The starting design is a 74-residue minibinder that lays two helices against a loop-rich surface of its target, peptide methionine sulfoxide reductase MsrB. Every structure and binding effect described here is computed rather than measured.

Target sequence: MSNEADQAPTSDEEWREQLSDEEYRILRESGTEQPFSGEYVDHKDDGTYACAGCGAELFDSETKFESGCGWPSFYDVDDDRIETQLDTSHGMRRTEVRCANCGGHLGHVFEDGPEPTGKRYCINSVALEFDDE

Starting design: GMKKEEIIKLMEEKFDKKKEKRIKRALEIYPIMAYGEPDWSEEEYEEQYKKFEKAYEKLKEKRIKKLKKLLEKQ

Here is the predicted structure of the unmutated complex.
Amino acid sequence: MSNEADQAPTSDEEWREQLSDEEYRILRESGTEQPFSGEYVDHKDDGTYACAGCGAELFDSETKFESGCGWPSFYDVDDDRIETQLDTSHGMRRTEVRCANCGGHLGHVFEDGPEPTGKRYCINSVALEFDDE
Amino acid sequence: GMKKEEIIKLMEEKFDKKKEKRIKRALEIYPIMAYGEPDWSEEEYEEQYKKFEKAYEKLKEKRIKKLKKLLEKQ
Repeated sequence: MSNEADQAPTSDEEWREQLSDEEYRILRESGTEQPFSGEYVDHKDDGTYACAGCGAELFDSETKFESGCGWPSFYDVDDDRIETQLDTSHGMRRTEVRCANCGGHLGHVFEDGPEPTGKRYCINSVALEFDDE
Repeated sequence: GMKKEEIIKLMEEKFDKKKEKRIKRALEIYPIMAYGEPDWSEEEYEEQYKKFEKAYEKLKEKRIKKLKKLLEKQ
């Protein structure tokens, strides 16, 4: 009886009750939203983007930039807020980004981003909830 | 007023000018995010281009609608 990570929902049923169908598909089934469809694609307000699943803070608006790709993009995040996992398929390497608190799928990080980090966190808008504070 | 209509037209022109570049970039990135980079056939590419173009035009419509509402509150 030793798993302290059980504070988040532990069953698909609990997540489905808490999340909309689209949120569940993205956060728990690793889906990808259609480009240009997300609420935060062109969003520029000052504030914080939190995980839509668990409410943990993820990205600051100060790191958001226009990447032209149809999803919200950020060039930085505190390492303790996310988990990254290398994913390989058909000879391509891509790095998945998940919420560190609940494990929800957020998107991917690429190395073609702007200074100062050179990184582009390409994130599903549905996985985020904006707080203007 | 005439300035309001010109502002709206400039926003529309900005969207139209950027359209092909943004759609092509989304076509490059979507397979990586969704599938880990499957190969598109030419027919699949054209089908996805049409889907993304439709989504882009909806984004444009939403932005123009929001702009019009903002300008009407002046």

On the binder's first helix, Ile29, Tyr30 and Met33 gather around target Trp71, while Ala26 rests on target Pro35 and Phe36. From the second helix, Phe52, Tyr56 and Leu59 cover that same target loop. Salt bridges tie binder Arg22 and Arg63 to target Asp42, and binder Arg25 to target Asp112. This design is the first baseline, and each round mutates the best binder so far.

What does p.Glu37Ile/p.Phe52Leu/p.Leu59Arg do to the starting design?

It is expected to hurt badly, and no reliable pose emerges. Binder Glu37 has no stable partner beforehand, but Phe52 and Leu59 cover target Pro35 and Phe36. Shrinking one and charging the other may spoil that nonpolar fit, though no single mutation can be blamed.

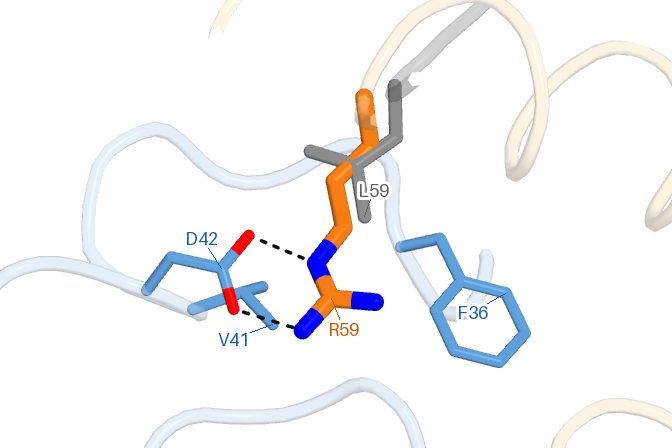
The p.Leu59Arg site, with the old side chain gray, the new one orange, and target Phe36, Val41 and Asp42 blue. Each close-up shows one of several predicted models, with close polar atoms joined by dashes; only those that persist from model to model count as bonds in the text.

How does p.Ala26Gly/p.Gly36Asp/p.Arg63Gln fare?

It ranks far lower than the baseline. Lacking alanine's methyl group, binder Gly26 only grazes target Pro35 and Phe36. Binder Asp36 meets target Met92, and Gln63 trades the salt bridge with target Asp42 for a hydrogen bond to the target's Glu39 backbone. The pose shifts, and binder Tyr30 leaves target Trp71.

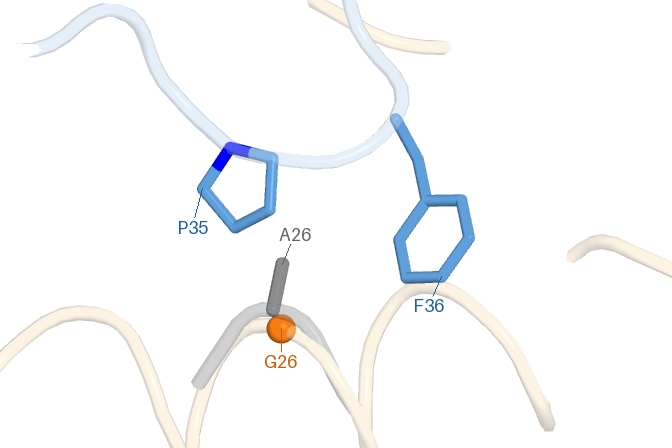
The p.Ala26Gly site beside target Pro35 and Phe36.

What happens with two new tyrosines, p.Arg22Tyr/p.Arg63Tyr?

The pair is predicted to impair binding severely, and the binder cannot be placed with confidence. Both original arginines pair with target Asp42. Tyrosine cannot supply their positive charge, which plausibly leaves this acidic spot poorly matched.

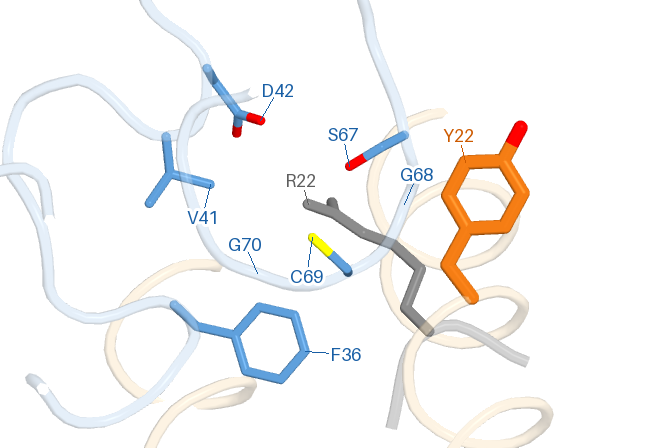
The p.Arg22Tyr site with target Phe36, Asp42 and Gly68.

And p.Gly36Asp/p.Arg63Gln, with binder Ala26 left in place?

This is expected to help, and it becomes the baseline. Binder Asp36 only brushes target Arg94. Gln63 rests against target Asp42 without the former salt bridge, and binder Leu59 joins it there. Which mutation matters more is unclear, but the comparison with round two singles out p.Ala26Gly as that round's liability, probably through lost packing or a less stable helix.

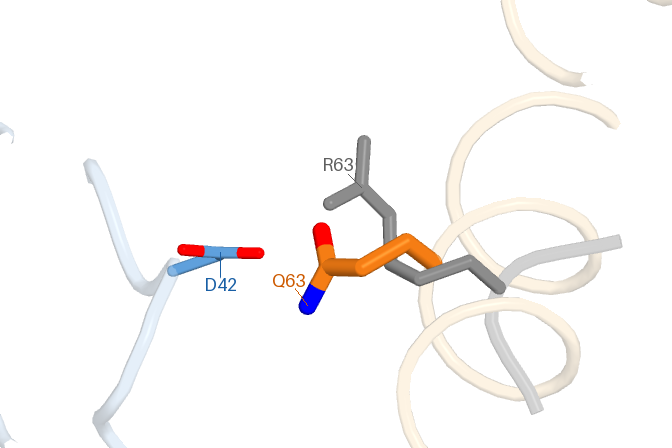
The p.Arg63Gln site next to target Asp42.

What comes of swapping two side chains in p.Tyr30Ile/p.Ile32Tyr?

The result is expected to be a much weaker binder, with no dependable pose. In the baseline, binder Tyr30 spans target Thr32, Pro35 and Trp71, while Ile32 fits against target Met92, Arg94 and Phe110. The composition is unchanged, so shape at one or both sites seems to matter.

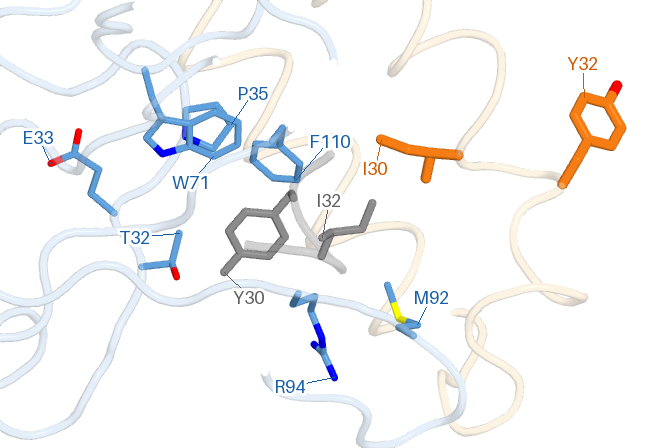
The p.Tyr30Ile/p.Ile32Tyr sites with target Pro35, Trp71, Arg94 and Phe110.

What is the effect of p.Ile29Val?

The modelled interaction gets stronger, and the mutation is carried forward. Valine leans on target Trp71 just as isoleucine does, while binder Met33 loses touch with target Phe110. The shorter side chain may fit more comfortably, but the contacts do not explain the gain.

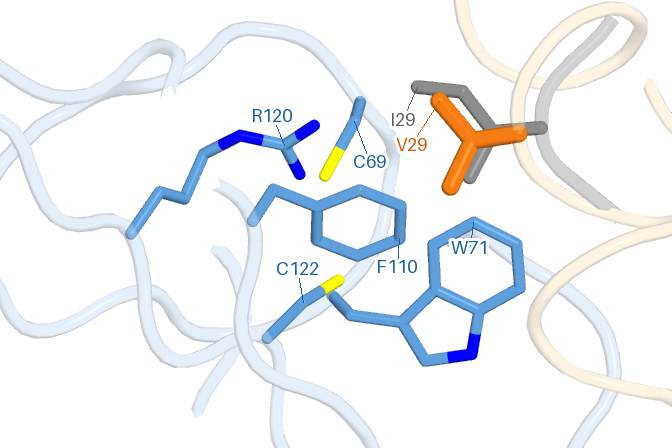
The p.Ile29Val site among target Cys69, Trp71 and Phe110.

Where does p.Ile23Met/p.Val29Ile/p.Lys50Glu land?

It ranks lower, so the baseline stands. Binder position 23 skims target Phe36 either way, position 50 has no lasting contact, and position 29 stays on target Trp71. Undoing the previous round's mutation is a likely cause, although the other two could contribute.

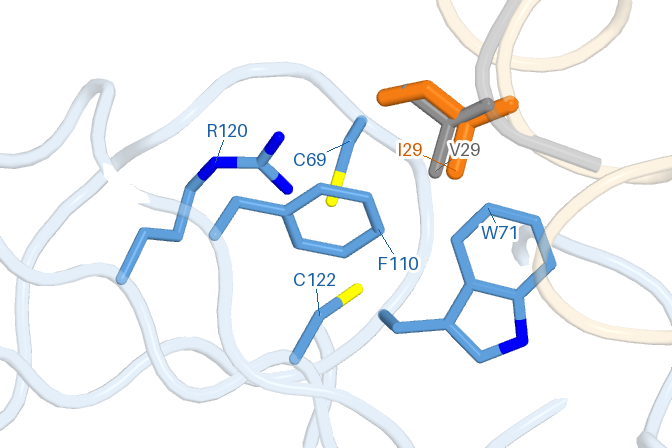
The p.Val29Ile site with target Cys69, Trp71 and Phe110.

How about p.Ile23Val/p.Arg25Gln?

These mutations are expected to hurt. Binder Gln25 still touches target Cys69 but gives up arginine's salt bridge to Asp112, its hydrogen bond to the Ser67 backbone and its packing against Gly68. Binder position 23 remains marginal, so those losses are the likelier explanation, despite the removal of a like charge near target Arg120.

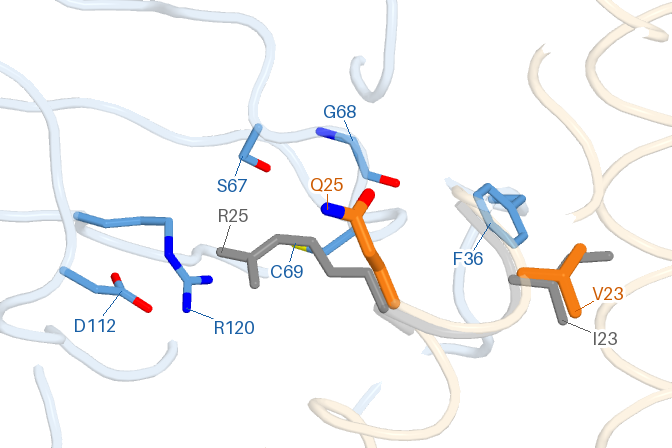
The p.Ile23Val/p.Arg25Gln sites with target Phe36, Ser67, Cys69 and Asp112.

What follows from p.Phe15Tyr/p.Arg25Ser/p.Tyr56Phe?

The modelled interaction gets much weaker. Binder Ser25 hardly reaches target Gly68 and Cys69, and the bridge to target Asp112 is again missing. Binder Phe56 also loosens from target Phe36, and position 15 loses its faint contact with target Asp42. This fits a preference for a long, positive residue at binder position 25, without isolating it.

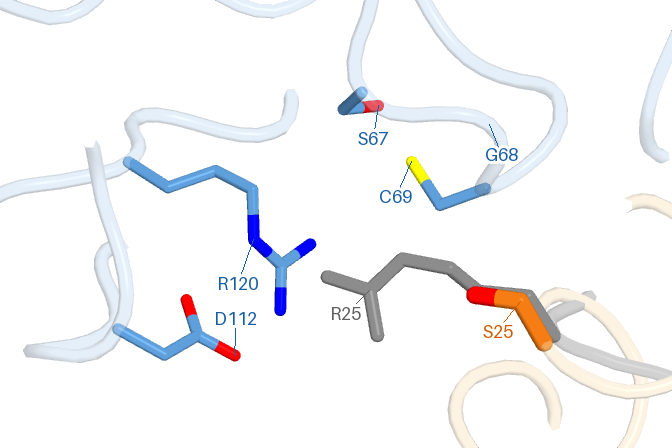
The p.Arg25Ser site near target Gly68, Cys69, Asp112 and Arg120.

How does the design respond to p.Phe15His/p.Met33Thr?

It ranks far lower, and its placement becomes uncertain. Binder Phe15 is peripheral, whereas Met33 reaches in among target Thr32, Trp71, His108 and Cys122. Short, polar, branched threonine probably cannot fill the space that flexible methionine occupies.

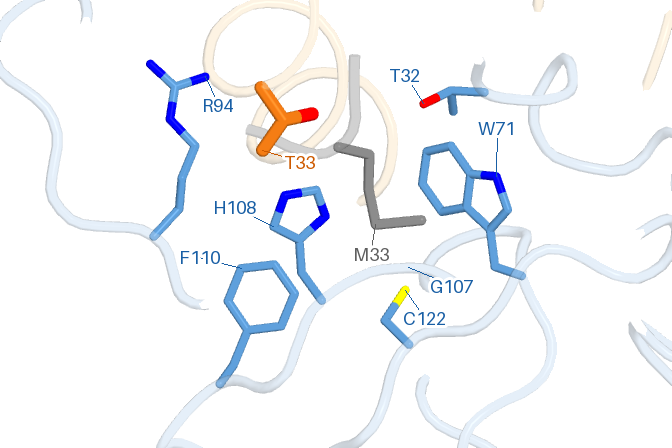
The p.Met33Thr site amid target Thr32, Trp71, His108 and Cys122.

What does p.Phe52Gly do?

It is predicted to impair binding. The binder's phenylalanine ring lies across target Gln34, Pro35 and Phe36, and glycine keeps only glancing contact with that loop. Neighboring binder Lys51 also loses its backbone hydrogen bond to target Gln34, suggesting that the ring helps seat the second helix in this baseline.

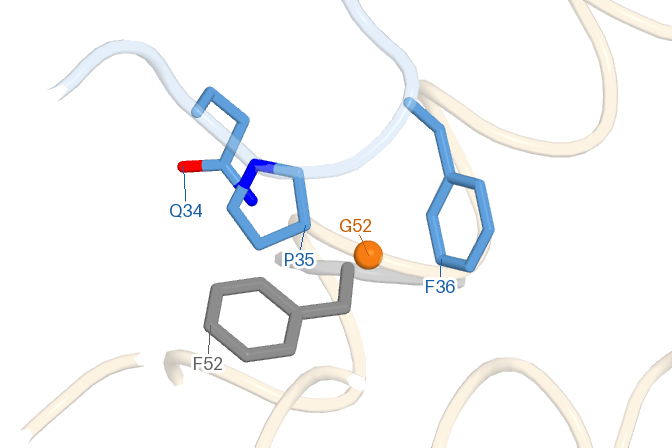
The p.Phe52Gly site opposite target Gln34, Pro35 and Phe36.

How does p.Arg22Lys/p.Ala34Arg/p.Phe52His compare with the baseline?

A much weaker binder is expected. Binder Lys22 pairs with target Glu66 instead of Asp42, and binder Lys18 loses its own bridge to that glutamate. Binder His52 retains only target Pro35, and Arg34 finds no steady partner. The causes are entangled, but keeping a charge evidently need not keep the same salt bridge.

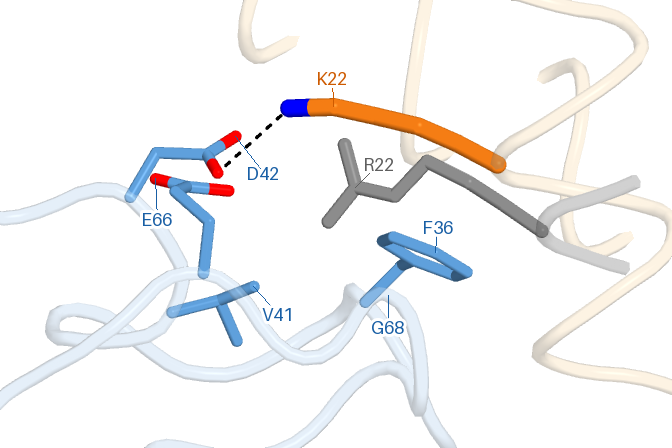
The p.Arg22Lys site with target Phe36, Asp42 and Glu66.

What about p.Ala26His/p.Leu59Arg?

This pair is expected to hurt greatly, leaving no trustworthy pose. Binder Ala26 and Leu59 both press against target Phe36. Histidine may be too bulky for alanine's niche, and arginine may suit the aromatic surface less well than leucine, even with target Asp42 nearby.

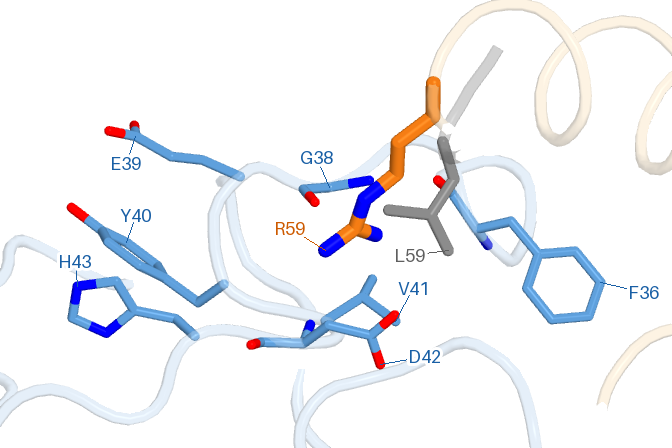
The p.Leu59Arg site with target Phe36, Glu39 and Asp42.

What results from p.Ile23Met/p.Pro38Phe/p.Phe52Gly?

The combination is predicted to improve binding and becomes the baseline. Binder Met23 now settles onto target Phe36, while Gly52 only skims that loop. In the binder's own loop, Phe38 gives up proline's contact with target Met92. Nearby, binder Tyr35 moves from target Arg94 and His108 to His90 and Met92, and binder Asp36 gains a hydrogen bond to target His90.

Since p.Phe52Gly alone ranks lower, one or both of its companions must make the difference. Methionine makes little contact in round seven, so its value may depend on context, and removing proline may let the end of the first helix rearrange.

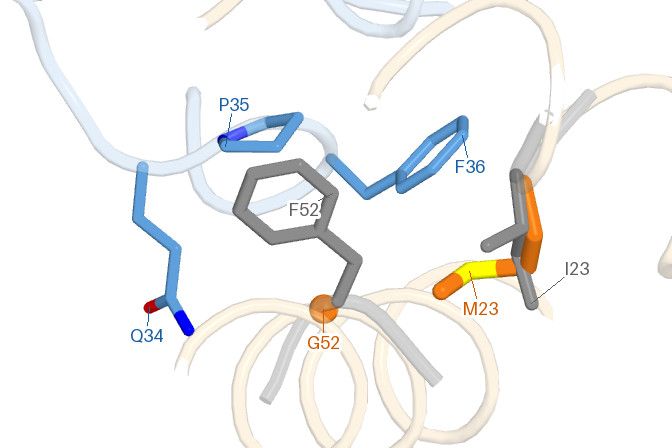
The p.Ile23Met/p.Phe52Gly sites around target Gln34, Pro35 and Phe36.

What happens with p.Arg22Ser/p.Met23Ala?

The modelled interaction becomes far weaker, with no convincing pose. Both original binder residues lie against target Phe36, and Arg22 also bridges to target Asp42. The small replacements presumably lack the reach and charge for those jobs.

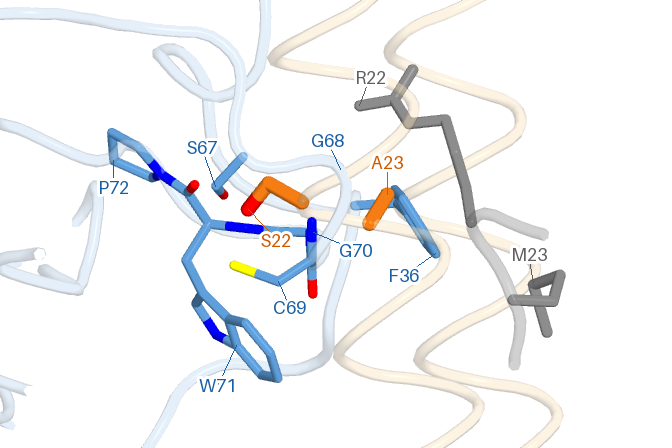
The p.Arg22Ser/p.Met23Ala sites with target Phe36, Gly68 and Trp71.

How does p.Glu37Ser/p.Lys51Gln turn out?

It ranks far lower and is dropped. Binder Glu37, unengaged at the start, by now forms a salt bridge with the target's Arg25, touches its Gly31 and hydrogen-bonds to its Thr32 backbone. Serine loses all of this, and binder Tyr35 and Asp36 leave target His90. Binder Gln51 keeps the backbone hydrogen bond to target Gln34, though not the packing, so losing glutamate is the more probable cause.

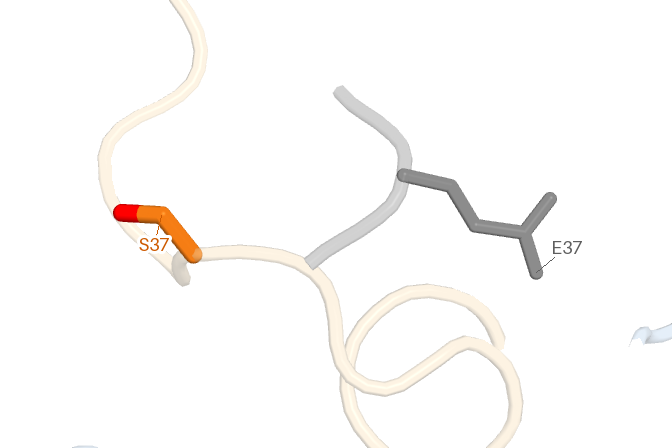
A close view of the binder's p.Glu37Ser site.

The best design overall comes from round fourteen: GMKKEEIIKLMEEKFDKKKEKRMKRALEVYPIMAYDEFDWSEEEYEEQYKKGEKAYEKLKEKQIKKLKKLLEKQ

It carries p.Ile23Met/p.Ile29Val/p.Gly36Asp/p.Pro38Phe/p.Phe52Gly/p.Arg63Gln, has a confidently modelled interface, and is expected to be a much stronger binder than the starting design.

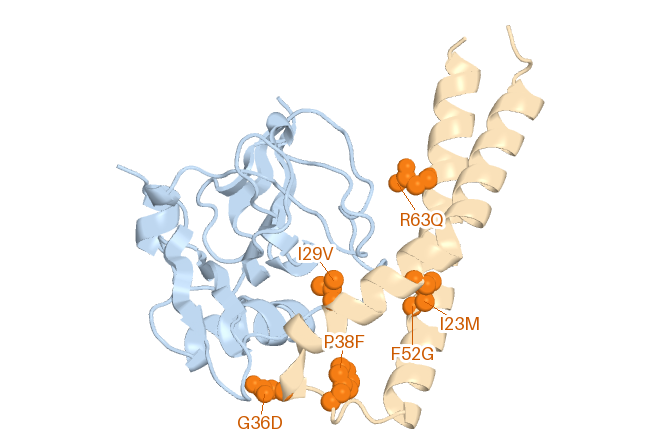
The final complex, with the target pale blue, the binder pale orange and the side chains that differ from the start as orange spheres.

The predictions favor a binder that fits closely around target Trp71 and the target's Pro35 and Phe36. At the tryptophan, this means compact valine at binder position 29, tyrosine at 30 and long, flexible methionine at 33, with Ile32 on neighboring target Phe110. At the proline and phenylalanine, it means alanine at binder position 26, supported by Met23, Tyr56 and Leu59.

Around this core, they favor binder Arg22 facing target Asp42, binder Arg25 facing target Asp112, and binder Glu37 facing target Arg25. Neutral glutamine serves at binder position 63, at least alongside Asp36, and the ring at 52 appears dispensable only in the company of other mutations. The changes to avoid, mostly inferred from combined mutations, are glycine or bulk at binder position 26, a short polar residue at 33, arginine at 59, exchanging residues 30 and 32, and replacing the salt-bridging side chains at 22, 25 and 37.